# Lecture Notes: Designing a Minibinder Against a Condensation Domain-Containing Protein

The target is a condensation domain-containing protein from Streptomyces; the sequence may be one domain of it.

Target sequence: MPETTQQKSHFAIVTAQTMTPSGPVLSTWTTGLTLPSTYTREQAFQAVMGEFVRTHPIMADHVILLFDLQRNEV

Starting binder sequence: LSAVVRWVLRMLRSMIRSAANLIAVTEDPKERAALEREKRGLTSIRRRIARRGEVTPEDVEELIAEATGMSEEDREVLREFLLELLEEEAAAAQ

A model of the two together, with the target as the first chain:
Amino acid sequence: MPETTQQKSHFAIVTAQTMTPSGPVLSTWTTGLTLPSTYTREQAFQAVMGEFVRTHPIMADHVILLFDLQRNEV
Amino acid sequence: LSAVVRWVLRMLRSMIRSAANLIAVTEDPKERAALEREKRGLTSIRRRIARRGEVTPEDVEELIAEATGMSEEDREVLREFLLELLEEEAAAAQ
């Protein structure tokens, strides 16, 4: 049977580093997300990074080392 | 202020800014209202901690309750991390 699943329009990869009282933490986070076609690149960045911190508050005061956002195809 | 308290205040500031950024790009009124409530709750907690100069386990539970965007698994990880920081600080003060 063909698989029918929800498809996210975009896929994001974020690598970030933060300093905690327990020391440095480096993490790569990935997520699929659906972005309105009307979003600017800045709005898309805000949405991705907002969700990243909202789901991983330990990374709150981070430095971005890599941000890659592309359509979920290729 | 202790290193732990300063770090928790910075974490809360970033959580508040993250909520504000999401509000700016969220069109659904119900979702936006929920984010506004989260932002206000986190702001209140941050101000209280800053005024007292200390973080308590009750404060940890309150901020976890406000982080409605986190899964229960992620909330447990955050709770344990924060409570361990408080425990280590209390032990060092002895």

Every structure and every binding outcome in these notes comes from computation; nothing was measured in a laboratory.

## Trial 1: M11F/L85T

The first trial makes two edits to the starting binder, M11F and L85T. Computed binding goes down sharply, and the template stays as it was. In the template, M11 on helix 1 lies against the target's P57 and A60, while L85 on helix 4 lies against the target's P21. With both edits in place, the model no longer settles on a placement it trusts, so there are no new contacts to read. One edit enlarges a side chain with an aromatic ring and the other swaps a greasy one for a smaller, more polar one. The pair cannot tell us which matters more.

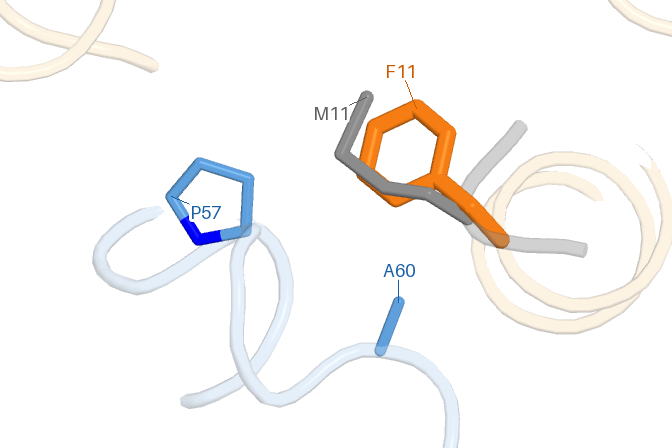
Close-up of M11F with the target's P57 and A60; the old side chain is gray, the new one orange and the target's residues blue. In every panel, a dashed line is a polar contact in that particular model; some don't hold up in repeat predictions, and the text doesn't count them.

## Trial 2: W7I

This trial replaces the tryptophan at position 7, on helix 1, with isoleucine. The edit is predicted to impair binding by a large margin, so W7 stays in the template. There, the W7 side chain hydrogen-bonds to the backbone of the target's M19 and covers the target's T20, P21 and I58. Isoleucine is greasy too, but it is smaller and has no group that can hydrogen-bond. Losing both the broad ring and the polar contact probably accounts for the drop, though the model offers no reliable pose to confirm it.

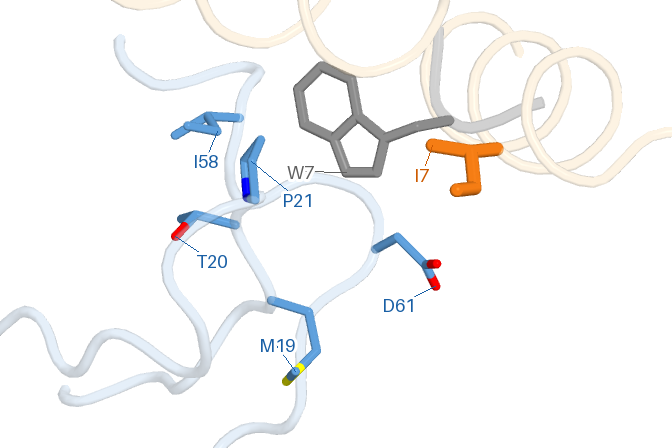
Close-up of W7I with the target's M19, T20, P21, I58 and D61.

## Trial 3: N21D

Here N21, on helix 1, becomes aspartate, which is close in size but negatively charged. Computed binding is essentially unchanged, and the template is kept. Both side chains make only marginal contact with the target's Q46, a helix residue. Elsewhere, the hydrogen bond between the binder's T68 and the target's R54 disappears, with no visible cost. Since neither version touches much, the added charge likely has little to act on.

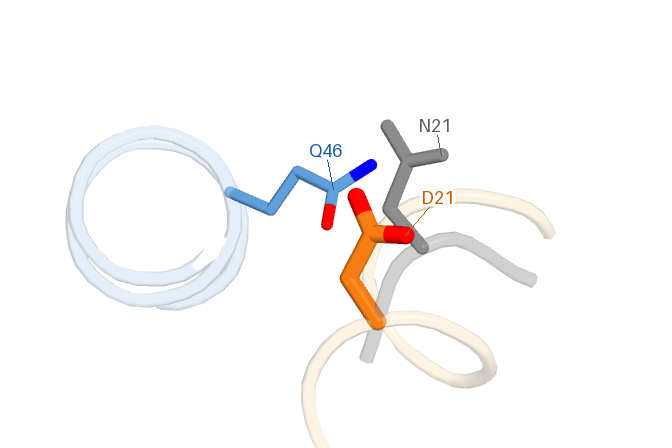
Close-up of N21D with the target's Q46.

## Trial 4: F81Y

At position 81, on helix 4, phenylalanine becomes tyrosine, which adds a hydroxyl group to the ring. Computed binding goes up, and Y81 enters the template. F81 rests on the target's T20 and I58. Y81 keeps I58, gives up T20, and gains both packing and a hydrogen bond with the target's S22, a loop residue. Nearby changes are mixed: the binder's N21 now packs against the target's Q46, while the binder's L78 loses I58. A plausible reason for the gain is that tyrosine keeps an aromatic surface for I58 while offering a polar group to S22.

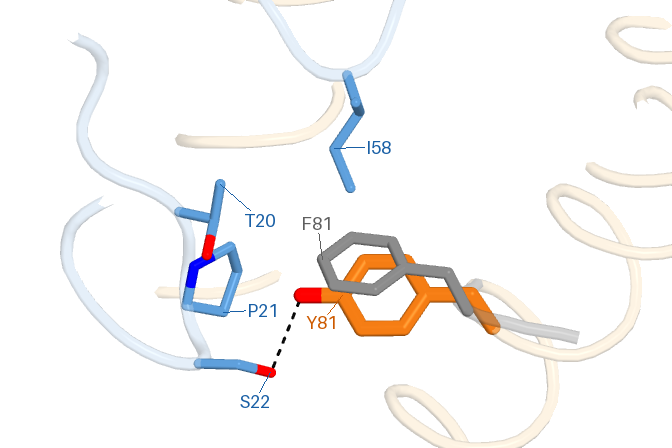
Close-up of F81Y with the target's T20, P21, S22 and I58.

## Trial 5: E84R

The next edit reverses a charge on helix 4, turning E84 into arginine. The prediction barely moves, and the template keeps E84. Neither the glutamate nor the arginine holds a steady contact with the target. That fits the flat result: a side chain with no lasting partner has little influence, even when its charge flips.

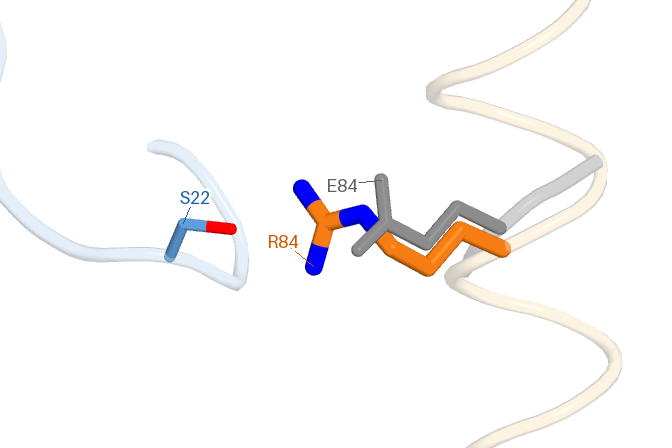
Close-up of E84R with the target's S22.

## Trial 6: L85F

Position 85 returns, this time alone, with leucine changed to phenylalanine. This edit is predicted to impair binding severely, and L85 remains. In the template, L85 sits against the target's P21, a loop residue. Phenylalanine is also greasy, so lost hydrophobicity is not the obvious culprit; its larger ring may simply not fit. That remains a guess, because the model gives no dependable arrangement of the edited complex.

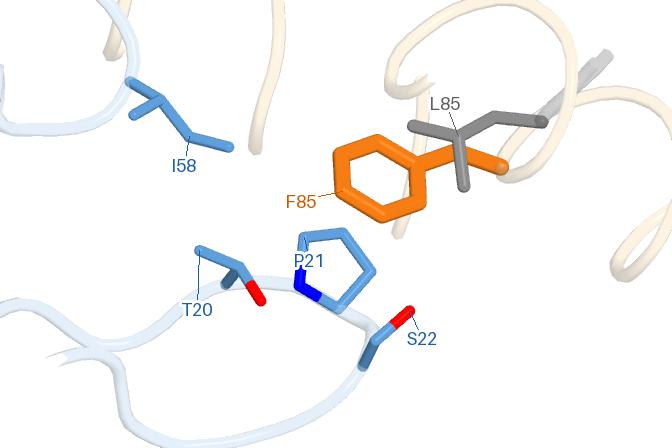
Close-up of L85F with the target's T20, P21, S22 and I58.

## Trial 7: M11Y

Now M11 is edited by itself, to tyrosine. Computed binding falls steeply, and the template keeps its methionine. M11 touches the target's P57 and A60, both in loops, and the edited complex again has no trustworthy pose. Methionine is slender and flexible, whereas tyrosine is bulky and rigid, so size is a reasonable suspect. Unlike trial 1, this result belongs to position 11 alone.

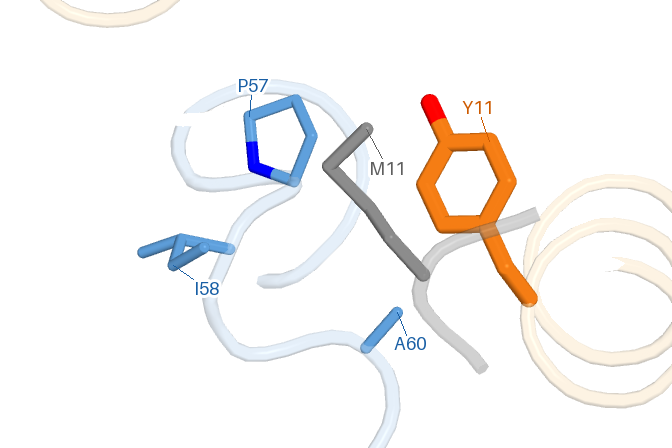
Close-up of M11Y with the target's P57, I58 and A60.

## Trial 8: E38D/Y81T

Two edits come together: E38D on helix 2 and Y81T on helix 4. Binding is predicted to be far weaker, and neither edit is carried forward. E38 forms a salt bridge with the target's R54; D38, with the same charge on a shorter side chain, holds no steady contact. Y81 hydrogen-bonds to the target's S22 and packs on S22 and I58; T81 does neither. The binder's L35 also loses its packing on R54. Two anchors vanish at once, which suits the large drop but does not show how much each contributes.

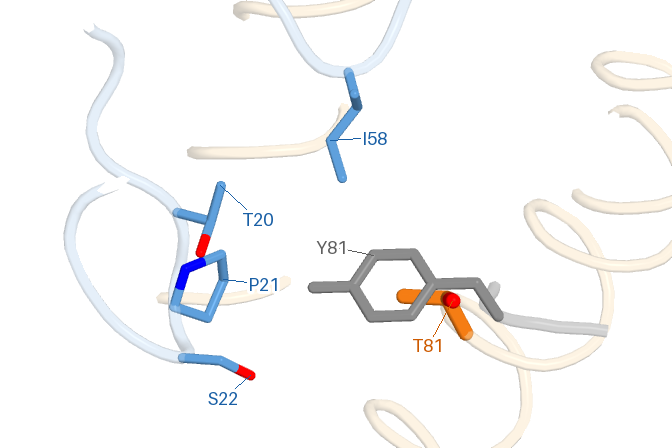
Close-up of Y81T with the target's T20, P21, S22 and I58.

## Trial 9: S18T

The serine at position 18, on helix 1, becomes threonine, gaining one methyl group. Computed binding goes down, and S18 stays. The S18 side chain hydrogen-bonds to the backbone of the target's G50 and packs on the target's V53. T18 loses both and leans on R54 instead. Around it, the binder's M11 loses A60, N21 loses Q46 and L22 loses A47, although Y81 gains a hydrogen bond to T20. The extra bulk may be too much for this close-fitting spot.

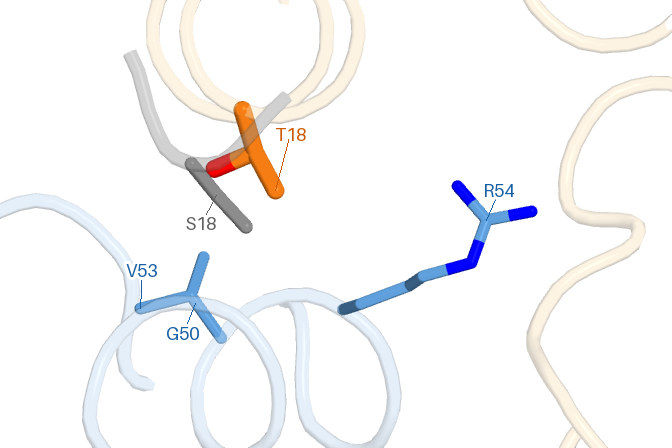
Close-up of S18T with the target's G50, V53 and R54.

## Trial 10: L78F

On helix 4, L78 becomes phenylalanine. The edit is predicted to improve binding, and F78 joins Y81 in the template. Both the old and the new side chain pack against the target's P57, so the list of contacts looks the same. The larger aromatic surface may cover the proline better, but the contacts alone do not prove it.

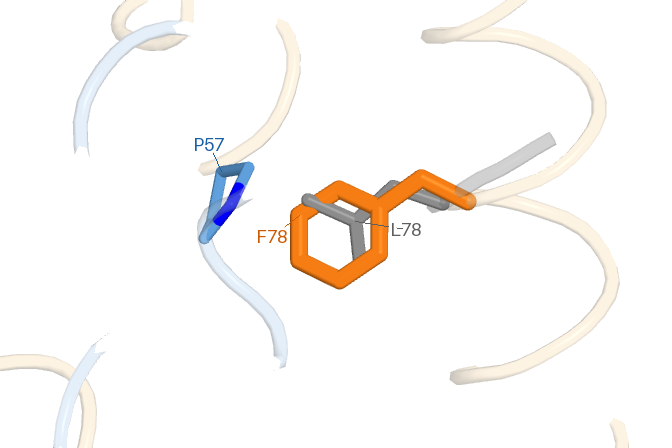
Close-up of L78F with the target's P57.

## Trial 11: R10L/E38A

This trial removes two charged side chains, with R10L on helix 1 and E38A on helix 2. Computed binding goes down, and both charges stay in the template. R10 forms a salt bridge with the target's D61, and E38 forms one with the target's R54. L10 only grazes D61, and A38 has no steady contact. R54 also loses its packing with the binder's L35 and its hydrogen bond with T68, while S14 gains a hydrogen bond to the backbone of D61. Leaving charged target residues without opposite partners is a likely cost, but the two losses cannot be separated.

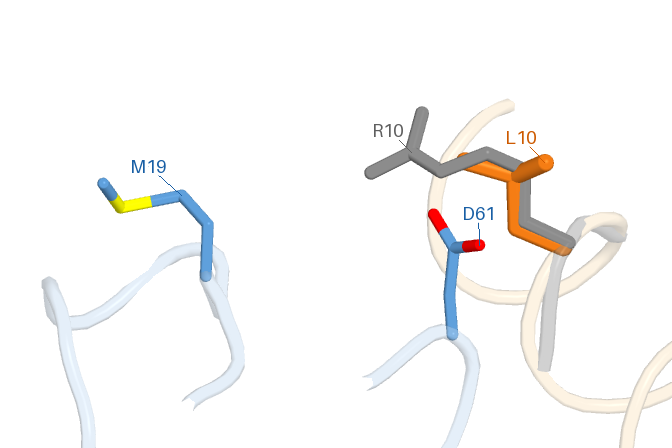
Close-up of R10L with the target's M19 and D61.

## Trial 12: S14G/M70L

The edits are S14G on helix 1 and M70L in a loop. Together they push computed binding up, and both enter the template. S14 packs on the target's A60, whereas G14 makes only slight contact with V53 and A60. L70 keeps the contacts M70 had, with the target's T55 and P57. Elsewhere, the binder's R10 now packs on D61 and F78 reaches I58, but Y81 loses its contacts with S22, including the hydrogen bond. These shifts pull in both directions and do not clearly explain the gain, nor can it be credited to either edit.

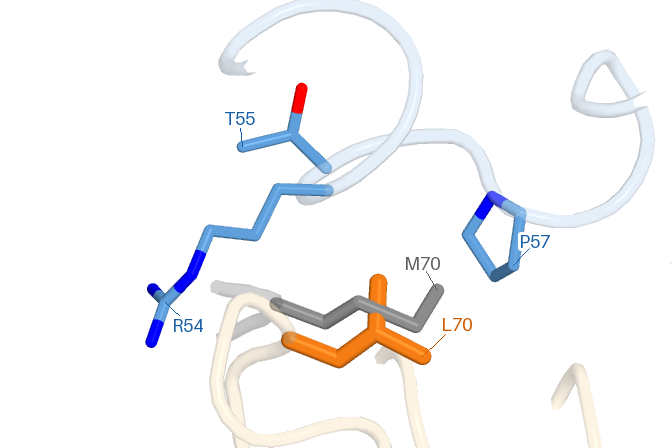
Close-up of M70L with the target's R54, T55 and P57.

## Trial 13: L35M

On helix 2, L35 is exchanged for methionine, another greasy side chain of similar size. The predicted outcome is level with the template, which keeps L35. Leucine has only a faint contact with the target's R54 here, and methionine has no steady one. With so little at stake at this position, a neutral result is unsurprising.

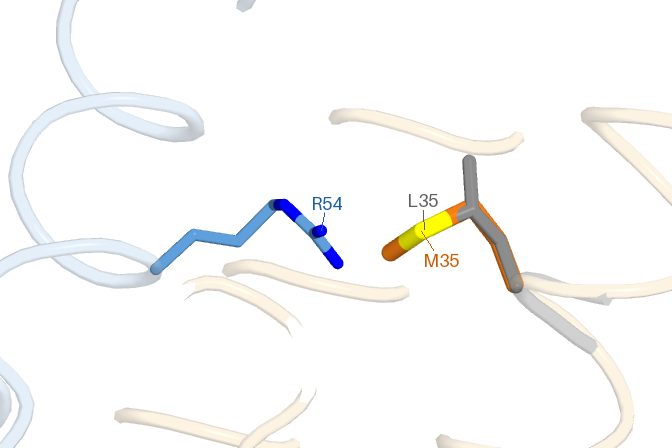
Close-up of L35M with the target's R54.

## Trial 14: A24V

A24, on helix 1, becomes the slightly larger valine. No meaningful change in computed binding follows, so alanine is retained. Both side chains just reach the target's Q46. The added bulk seems to find no useful new surface, yet it does no visible harm.

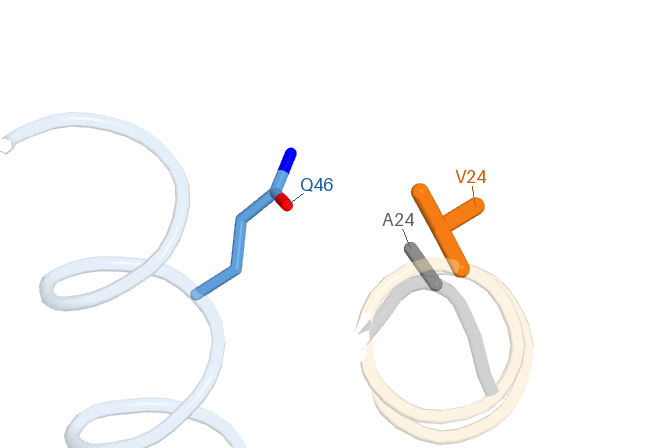
Close-up of A24V with the target's Q46.

## Trial 15: S18A/V25I

Two helix 1 edits arrive together, S18A and V25I. Computed binding improves, and both are carried forward. A18 gives up the hydrogen bond to the backbone of the target's G50 but still packs on V53. I25 keeps the backbone hydrogen bond to the target's Y39 and the packing on Y39, Q43 and A47, and adds Q46. The binder's N21 also gains a hydrogen bond to Q46. The extra greasy surface of isoleucine may help, but the trial does not isolate it from the smaller side chain at position 18.

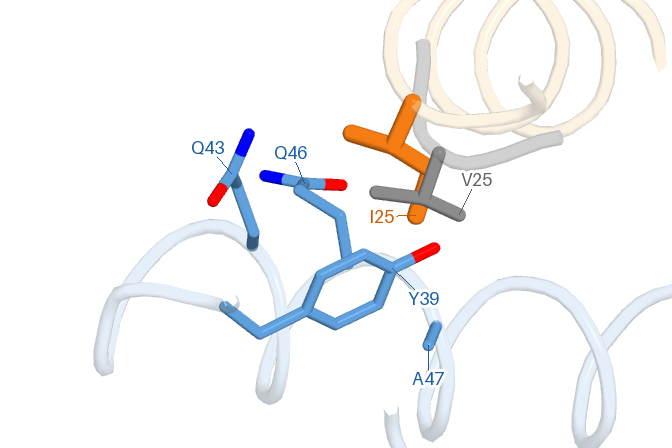
Close-up of V25I with the target's Y39, Q43, Q46 and A47.

## Trial 16: L22Y/F78I

This trial pairs L22Y on helix 1 with F78I on helix 4. Predicted binding drops heavily, and the template keeps L22 and F78. On paper, Y22 gains: beyond L22's contacts with the target's G50 and R54, it packs on A47 and E51 and hydrogen-bonds to E51. I78 keeps P57 but loses I58, while Y81 regains its packing and hydrogen bond with S22. More contacts, then, do not guarantee a better prediction. The loss of aromatic surface at position 78 may contribute, but the contacts do not settle the matter.

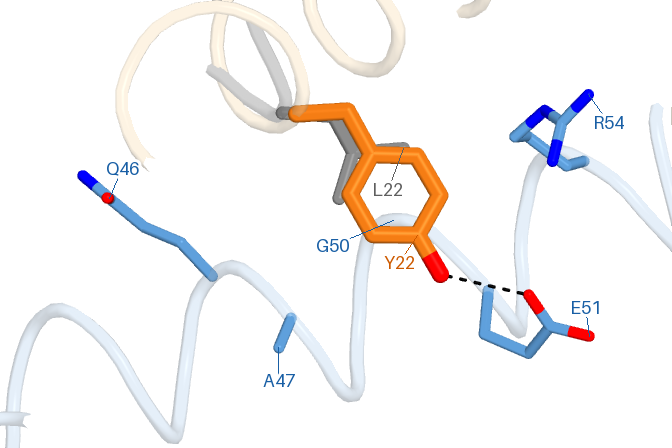
Close-up of L22Y with the target's Q46, A47, G50, E51 and R54.

## The Final Design

The best design is the template left by trial 15. It carries S14G, S18A, V25I, M70L, L78F and F81Y, and its computed binding is far above that of the starting binder. The model is confident in the predicted interface.

Final binder sequence: LSAVVRWVLRMLRGMIRAAANLIAITEDPKERAALEREKRGLTSIRRRIARRGEVTPEDVEELIAEATGLSEEDREVFREYLLELLEEEAAAAQ

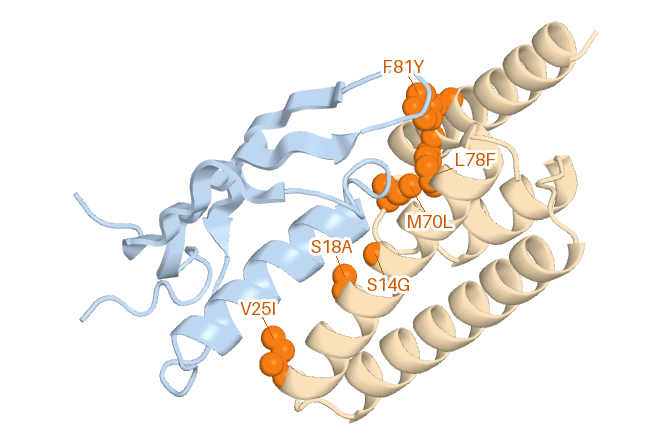
The whole final complex, with the target in pale blue, the binder in pale orange and the side chains that differ from the start as orange spheres.

## What This Target Wants from a Binder

The predictions favor a greasy core against the target's loop residues P21, P57 and I58. Position 7 calls for tryptophan, since isoleucine fails there. Position 11 favors methionine: tyrosine fails alone, and phenylalanine fails alongside another edit. Position 85 favors leucine over phenylalanine, and threonine fares badly there too, though only in a pair. On helix 4, aromatic side chains look best at 78 and 81, where L78F and F81Y each help alone.

Around this core, the predictions favor charges that match the target's: a positive one at position 10 facing D61, and glutamate at position 38 facing R54. Both lessons rest on paired edits, so they are likely rather than proven. Along helix 1, position 18 should stay small, as threonine hurts it. Glycine at 14, leucine at 70, alanine at 18 and isoleucine at 25 all belong to successful pairs, so their separate worth is unknown.

Positions 21, 24, 35 and 84 tolerate the single edits tried, and are poor places to look for large gains. What to avoid is extra bulk at 11, 18 and 85, the loss of the ring at 7, and the habit of judging an edit by its number of contacts alone.